Client: A tryptophan stands out on a helix of the target's binding site. What is this protein?

Consultant: It is a PDZ domain-containing protein from a Chloroflexota bacterium, possibly just one domain of it. The structures and binding effects here all come from computation, not experiment.

Client: Here is the target: MVGVEGMGYAISINFANSIIEQLITKGYVVRPWLGVALHSVNQWLALRYDLATDKGAFITNVASDSPADEAGLAPGDVIVGINDTEISTAEDLIQAIHSSQIDQVVKITFWRSDNKNITYATLAESPPP

And the starting minibinder, 84 residues long: SPEEELAEAIEGLTREEFREFIFMLFFDVAYDAGKNGDSEEEIREMLEALKEEIMEYLYKEDDYDYFEEAEDIYNLFLREMKIV

Predicted complex (target, then binder):
């Protein structure tokens, strides 16, 4: 009993301490960052903008000087893959980015108009909120 | 005029159709602004200004069925726009 409860508390305390340390030193939690604003593709959006796919993460905005900007991603692109993972929703991409590491190079597969393309982005530290 | 275009667009819509129309109006503005290279903060200012214009129009038209929904739709749009 003590071992199971102790392991659970130790994991929670270590995780909490990591978060607290970042808040004390930086004022926010640092995460891997691509620099895009996204919306999940749905049937309505695909028809409205004549998209080549009915699934993916539609880019509405790219932050200046972000990893996405440097990778040549642009508003109107639809991300459908990161590395070997298929991206069907904006949430899929968020999970994949947050599971990656800062400075990691990721392969982005995306549609631009009717052309499927590949680019590479080096993830950065998330900017302050 | 923008007021005449809005009035014609919402005439005869069901409540669900109205909500979808307003949501996509915010989407179109955000996407066009993103294509123009506007910053995220500039886009949020444009969206808030659009929200206020919609609410003022609906208030002037005594269209109370839709009046309270503009802010709800704005907040829904912001929540569904993901940043990473």
């Amino acid at each position: 009993m003590v071992g199971v409860e102790g392991m659970g508390y130790a994991i929670s305390i270590n995780f909490a301490n990591s978060i607290i340390e970042q808040l004390i030193t930086k004022g926010y939690v640092v995460r891997p960052w691509l620099g895009v604003a996204l919306h999940s593709v749905n049937q309505w959006l695909a028809l409205r903008y004549d998209l080549a796919t009915d699934k993916g993460a539609f880019i509405t905005n790219v932050a200046s000087d972000s990893p996405a900007d440097e990778a040549g991603l642009a508003p109107g692109d639809v991300i459908v893959g990161i590395n070997d993972t298929e991206i069907s929703t904006a949430e899929d991409l968020i999970q994949a980015i947050h599971s990656s590491q800062i400075d990691q190079v990721v392969k982005i597969t995306f549609w631009r108009s009717d052309n499927k393309n590949i680019t590479y982005a080096t993830l950065a530290e998330s900017p302050p909120p | 005029s923008p007021e005449e275009e809005l009035a014609e667009a919402i005439e005869g819509l069901t409540r669900e159709e109205f909500r979808e129309f307003i949501f996509m109006l915010f989407f179109d503005v955000a996407y066009d602004a993103g294509k123009n290279g506007d910053s995220e903060e500039e886009i949020r200012e444009m969206l808030e200004a659009l929200k206020e214009e919609i609410m003022e129009y609906l208030y002037k038209e005594d269209d109370y069925d839709y009046f309270e929904e503009a802010e709800d739709i704005y907040n829904l749009f912001l929540r569904e726009m993901k940043i990473v």

How do they meet?

Consultant: The binder's second helix lies across the target's W44, L45, R48, Y49 and F58. Its tail pairs as a strand with the target's G35, V36 and L38.

Client: The first trial changes the binder's M to F at position 24 and Y to S at position 31. M24 rests on the target's W44 and R48, and Y31 on Y49, F58, P75 and G76.

Consultant: Computed binding goes down, and no reliable pose emerges. Either a rigid ring at 24 or lost packing at 31 could be responsible.

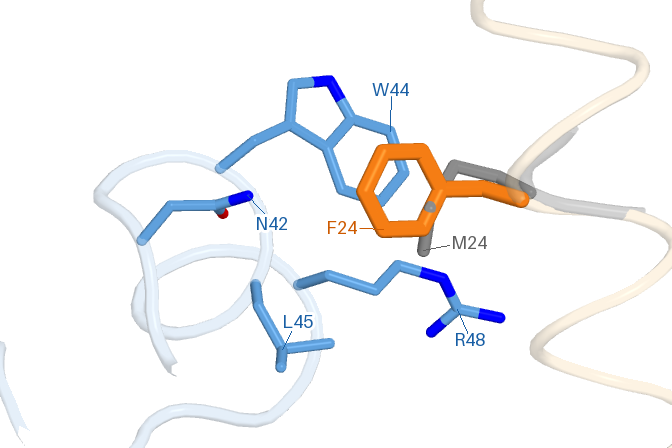
M to F at position 24, overlaid on the starting pose near W44, L45 and R48, with old side chain gray, new orange and target blue. Here and below, any dashes link polar atoms that lie close in one sampled model; the text goes by what most predictions agree on, which may be fewer bonds.

Client: What about M to I at position 24, with I to Q at position 83, which contacts the target's A37?

Consultant: The pair is predicted to be harmless, but is not kept. I24 only grazes the target's W44, L45 and R48, while Q83 still meets A37. Neither original side chain seems essential.

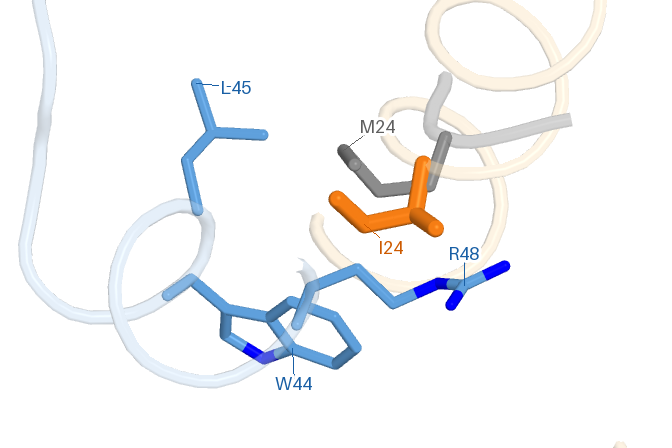
M to I at position 24, beside the target's W44, L45 and R48.

Client: And E to L at position 80, which brushes the target's L38 and H39?

Consultant: It ranks about level, so the start remains the current lead. Leucine makes equally faint contact, suggesting little surface for it to bury.

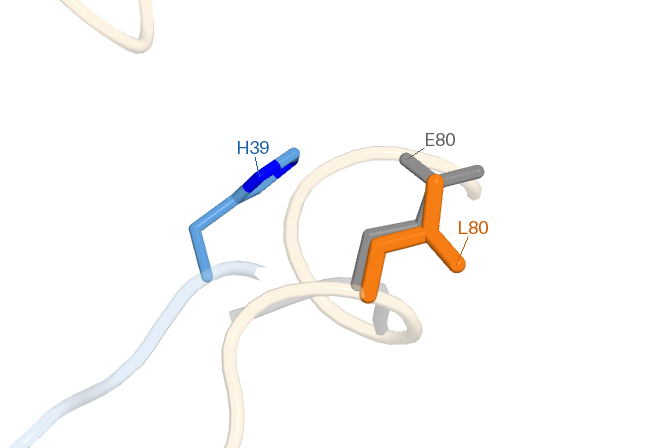
E to L at position 80, near the target's H39.

Client: Next come F to D at position 27 and Y to L at position 31. F27 sits against the target's H39, L45, Y49, F58 and T60, with Y31 alongside.

Consultant: This ranks lower, without a dependable pose. Burying aspartate's charge in a largely nonpolar patch is probably costly, though this trial alone cannot separate the edits.

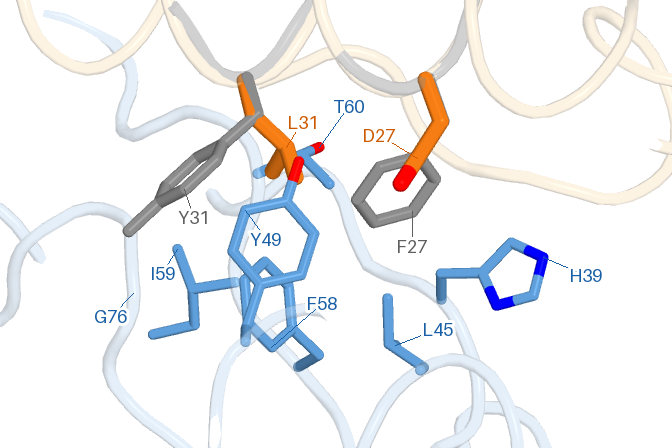
F to D at position 27 and Y to L at position 31, overlaid on the starting pose near the target's L45, Y49 and F58.

Client: What about Y to L at position 31 alone, replacing the ring against the target's Y49, F58, P75 and G76?

Consultant: That is a large predicted gain, and becomes the current lead. L31 keeps all those partners except G76, and the binder's E40 gains a hydrogen bond to the target's N61. The compact leucine may let the helix settle better. This also implicates aspartate in the previous loss.

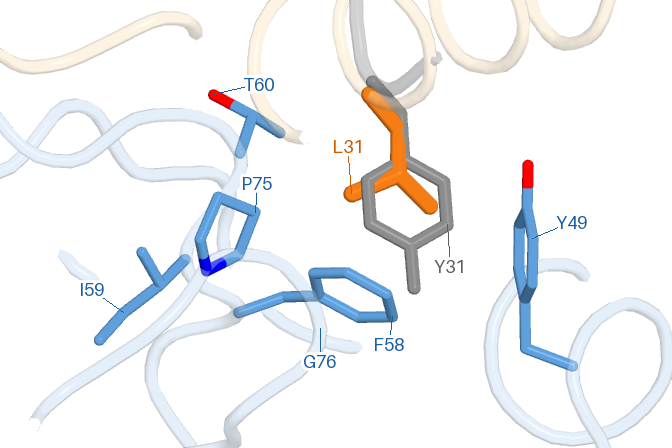
Y to L at position 31, among the target's Y49, F58, P75 and G76.

Client: Now take L to F at position 31, from that same patch, and F to W at position 77, which leans on the target's H39.

Consultant: Computed binding drops sharply, and the model finds no convincing arrangement. Both side chains grow, so crowding at either spot is plausible.

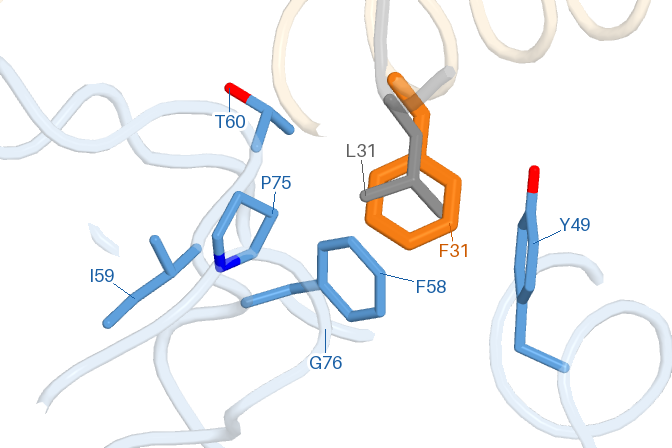
L to F at position 31, near the target's Y49, F58 and P75.

Client: In the tail, what of M to Y at position 81 and V to K at position 84? M81 touches the target's H39. V84 nestles against L93, I94 and I97, with backbone hydrogen bonds to G35 and V36.

Consultant: The variant is far less likely to bind, by the model, and its placement is uncertain. PDZ domains typically hold a hydrophobic final residue in a pocket, so lysine is the natural suspect, but tyrosine may contribute.

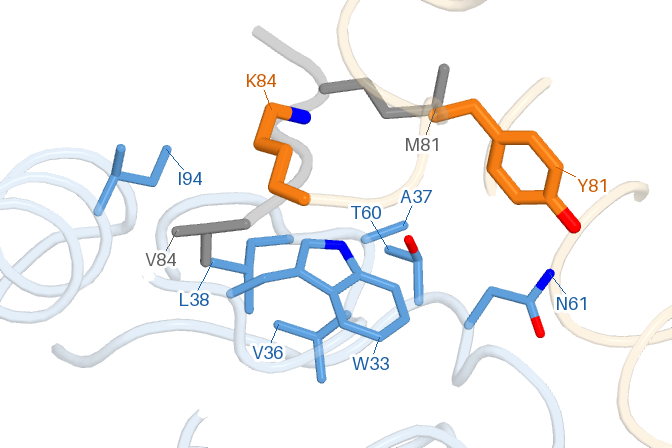
M to Y at position 81 and V to K at position 84, near the target's V36, A37, L38 and I94.

Client: How about M to F at position 24, now against the target's L45 and R48, plus K to P at position 82? K82 hydrogen-bonds by its backbone to the target's L38, forms a salt bridge with E91, and contacts A90 and I94.

Consultant: It is a large predicted loss, with no trustworthy pose. Proline lacks both the charge and the backbone NH used in strand pairing, which could explain it. However, F24 is also present in an earlier loss.

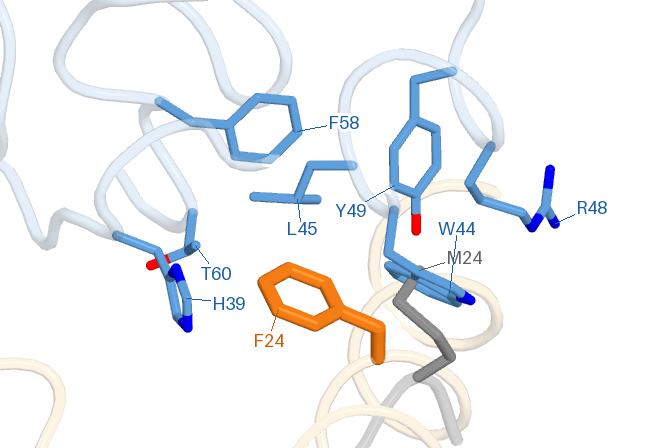
M to F at position 24, near the target's W44, L45 and R48.

Client: What about D to Y at position 38 and E to Q at position 40? D38 skims the target's N61, while E40 presses on it and makes a hydrogen bond.

Consultant: Together they are predicted to be helpful, and both join the current lead. Q40 retains a hydrogen bond to N61, and Y38 adds one involving backbone. Neutral residues may suit this edge better than two acids, though neither edit can be credited alone.

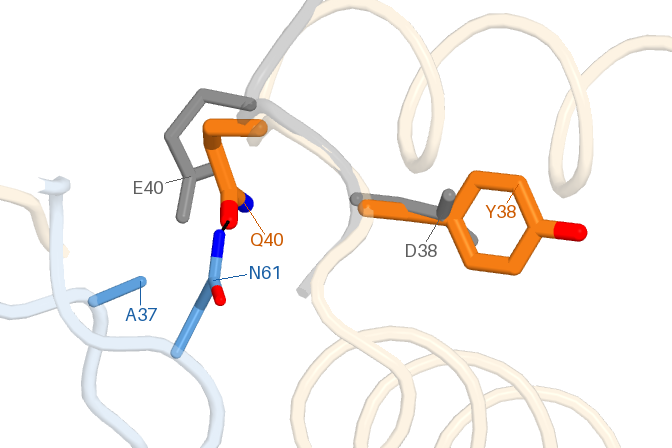
D to Y at position 38 and E to Q at position 40, by the target's A37 and N61.

Client: Next are E to I at position 20, which lies on the target's W44, and L to M at position 31, on Y49, F58 and P75.

Consultant: This ranks far lower. I20 still meets W44, and M31 adds the target's T60 and G76, but the binder's F23 loses W44 and L45, and M24 loses Y49. Extra reach at 31 may displace the helix, though isoleucine could share the blame.

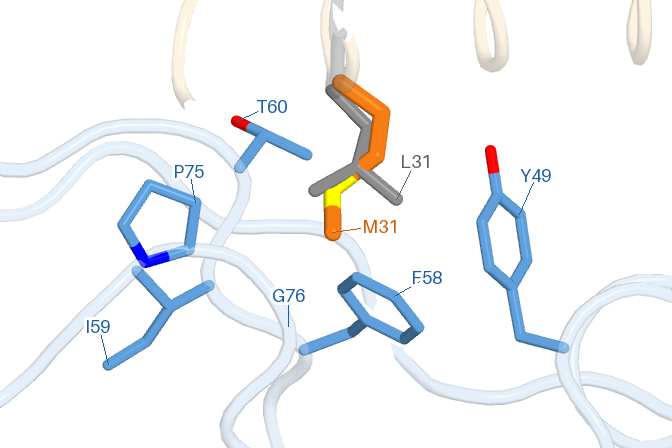
L to M at position 31, among the target's Y49, F58, T60 and P75.

Client: And E to N at position 20, again at the target's W44, with F to Y at position 27, amid H39, L45, Y49, F58 and T60?

Consultant: Computed binding falls a long way. N20 has no stable partner, and Y27 gains W44 but leaves F58 and T60. Perhaps the hydroxyl fits poorly there, or asparagine is too short to cover W44.

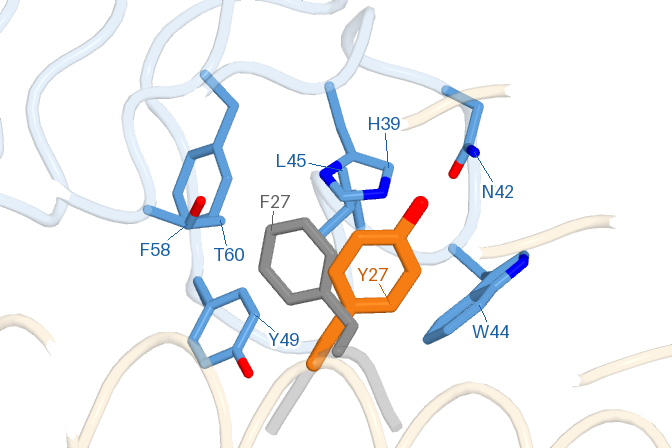
F to Y at position 27, surrounded by the target's H39, W44, L45, Y49, F58 and T60.

Client: What does I to R at position 43 do? The isoleucine abuts the target's N61.

Consultant: It is predicted to be very harmful. R43 still touches N61, but the binder's Y38 loses its hydrogen bond there, and F23 loses the target's W44 and L45. A long, charged side chain may disturb how the helices sit.

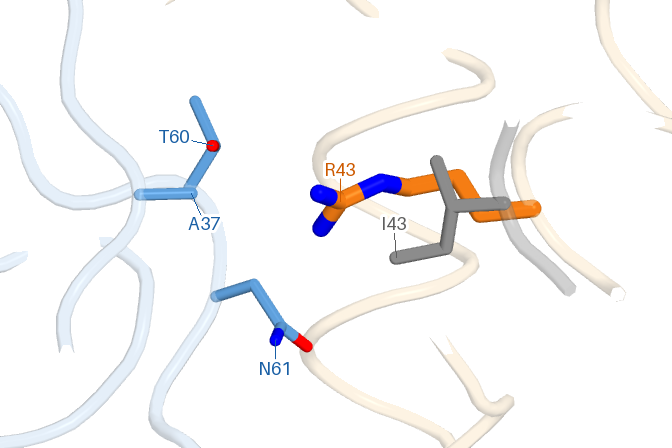
I to R at position 43, near the target's A37, T60 and N61.

Client: And F to I at position 77, where the ring meets the target's H39?

Consultant: That is a predicted loss. I77 makes no lasting contact, and the binder's K82 and V84 lose the target's A90 and L93, respectively. The ring probably supplies reach that isoleucine lacks, and may steady the tail.

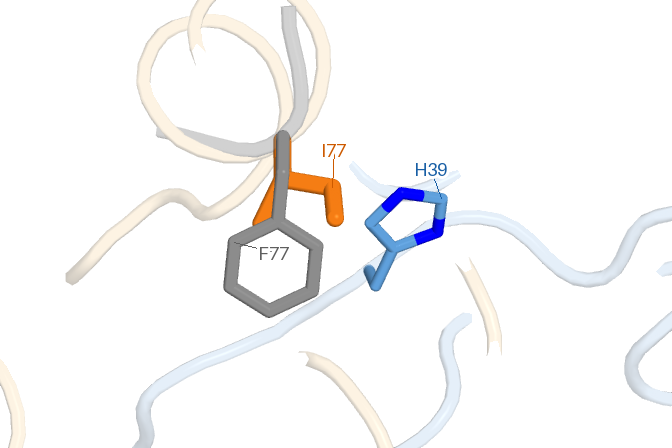
F to I at position 77, beside the target's H39.

Client: Consider E to R at position 20 and F to W at position 23. E20 contacts the target's W44, and F23 covers H39, W44 and L45.

Consultant: Computed binding goes up, and both edits enter the current lead. R20 lies on W44, while W23 keeps only H39 and L45. Arginine against an aromatic ring can be favorable, as can a broader indole, but the contacts alone don't explain the gain.

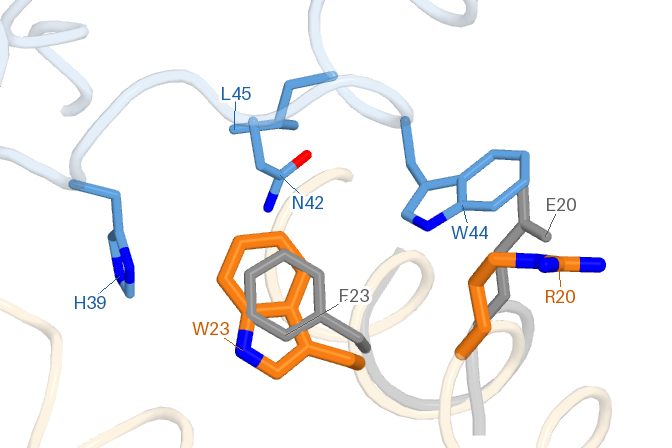
E to R at position 20 and F to W at position 23, near the target's H39, W44 and L45.

Client: What about M to F at position 81, against the target's H39?

Consultant: It ranks lower, even though F81 keeps H39 and adds the target's A37. Contacts give no clear reason, but flexible methionine may fit this loop better than a ring.

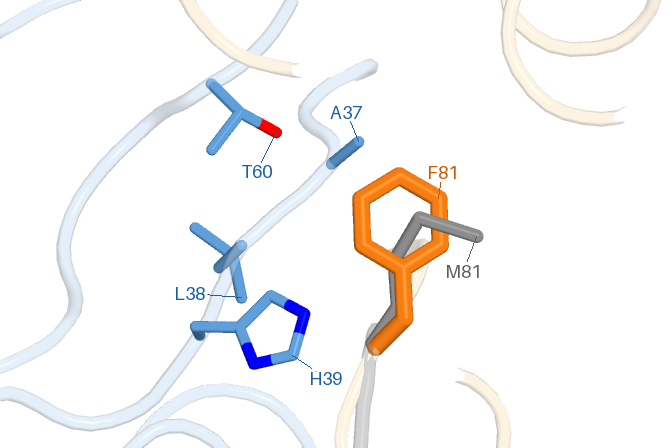
M to F at position 81, by the target's A37, L38, H39 and T60.

Client: And F to A at position 27, in the patch around the target's L45, Y49 and F58, with N to Q at position 36, which has no regular partner?

Consultant: This is much less likely to bind, by the model. A27 scarcely reaches L45 and Y49, and Q36 remains unengaged. Losing the ring is the likelier cause.

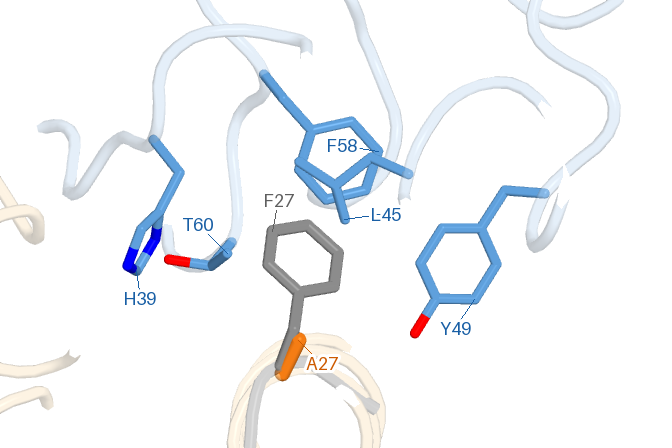
F to A at position 27, facing the target's H39, L45, Y49, F58 and T60.

Client: Which design ranks highest overall?

Consultant: The one carrying R20, W23, L31, Y38 and Q40. It ranks far above the start, with a confidently predicted interface: SPEEELAEAIEGLTREEFRRFIWMLFFDVALDAGKNGYSQEEIREMLEALKEEIMEYLYKEDDYDYFEEAEDIYNLFLREMKIV

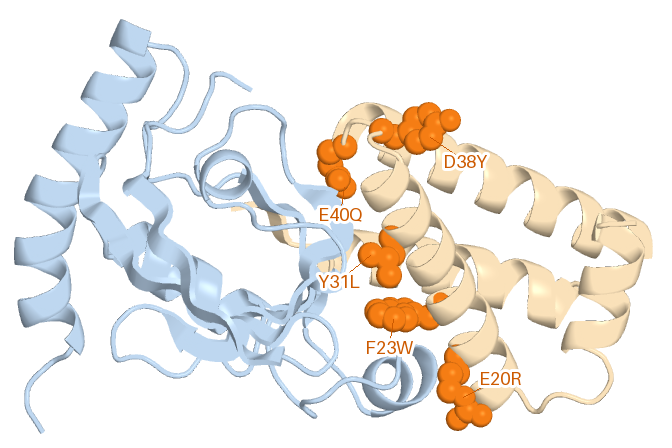
The final complex, with target pale blue, binder pale orange and changed side chains as orange spheres.

Client: So what does this target want?

Consultant: The predictions favor a helix with phenylalanine at 27 and leucine at 31, covering the target's patch around Y49 and F58. The binder's D28 adds a salt bridge to R48 and a hydrogen bond to Y49. R20 and W23 are favored as a pair near the target's W44 and H39, as are Y38 and Q40 near N61.

They also favor keeping the binder's strand, with K82 beside the target's E91 and hydrophobic V84 against I94 and I97, plus I43, F77 and M81. Positions 80 and 83 look more forgiving.

The modelled losses argue against aspartate at 27, arginine at 43, isoleucine at 77 and phenylalanine at 81. Paired edits also cast doubt on alanine or tyrosine at 27, phenylalanine at 24, side chains longer than leucine at 31, proline at 82 and lysine at 84.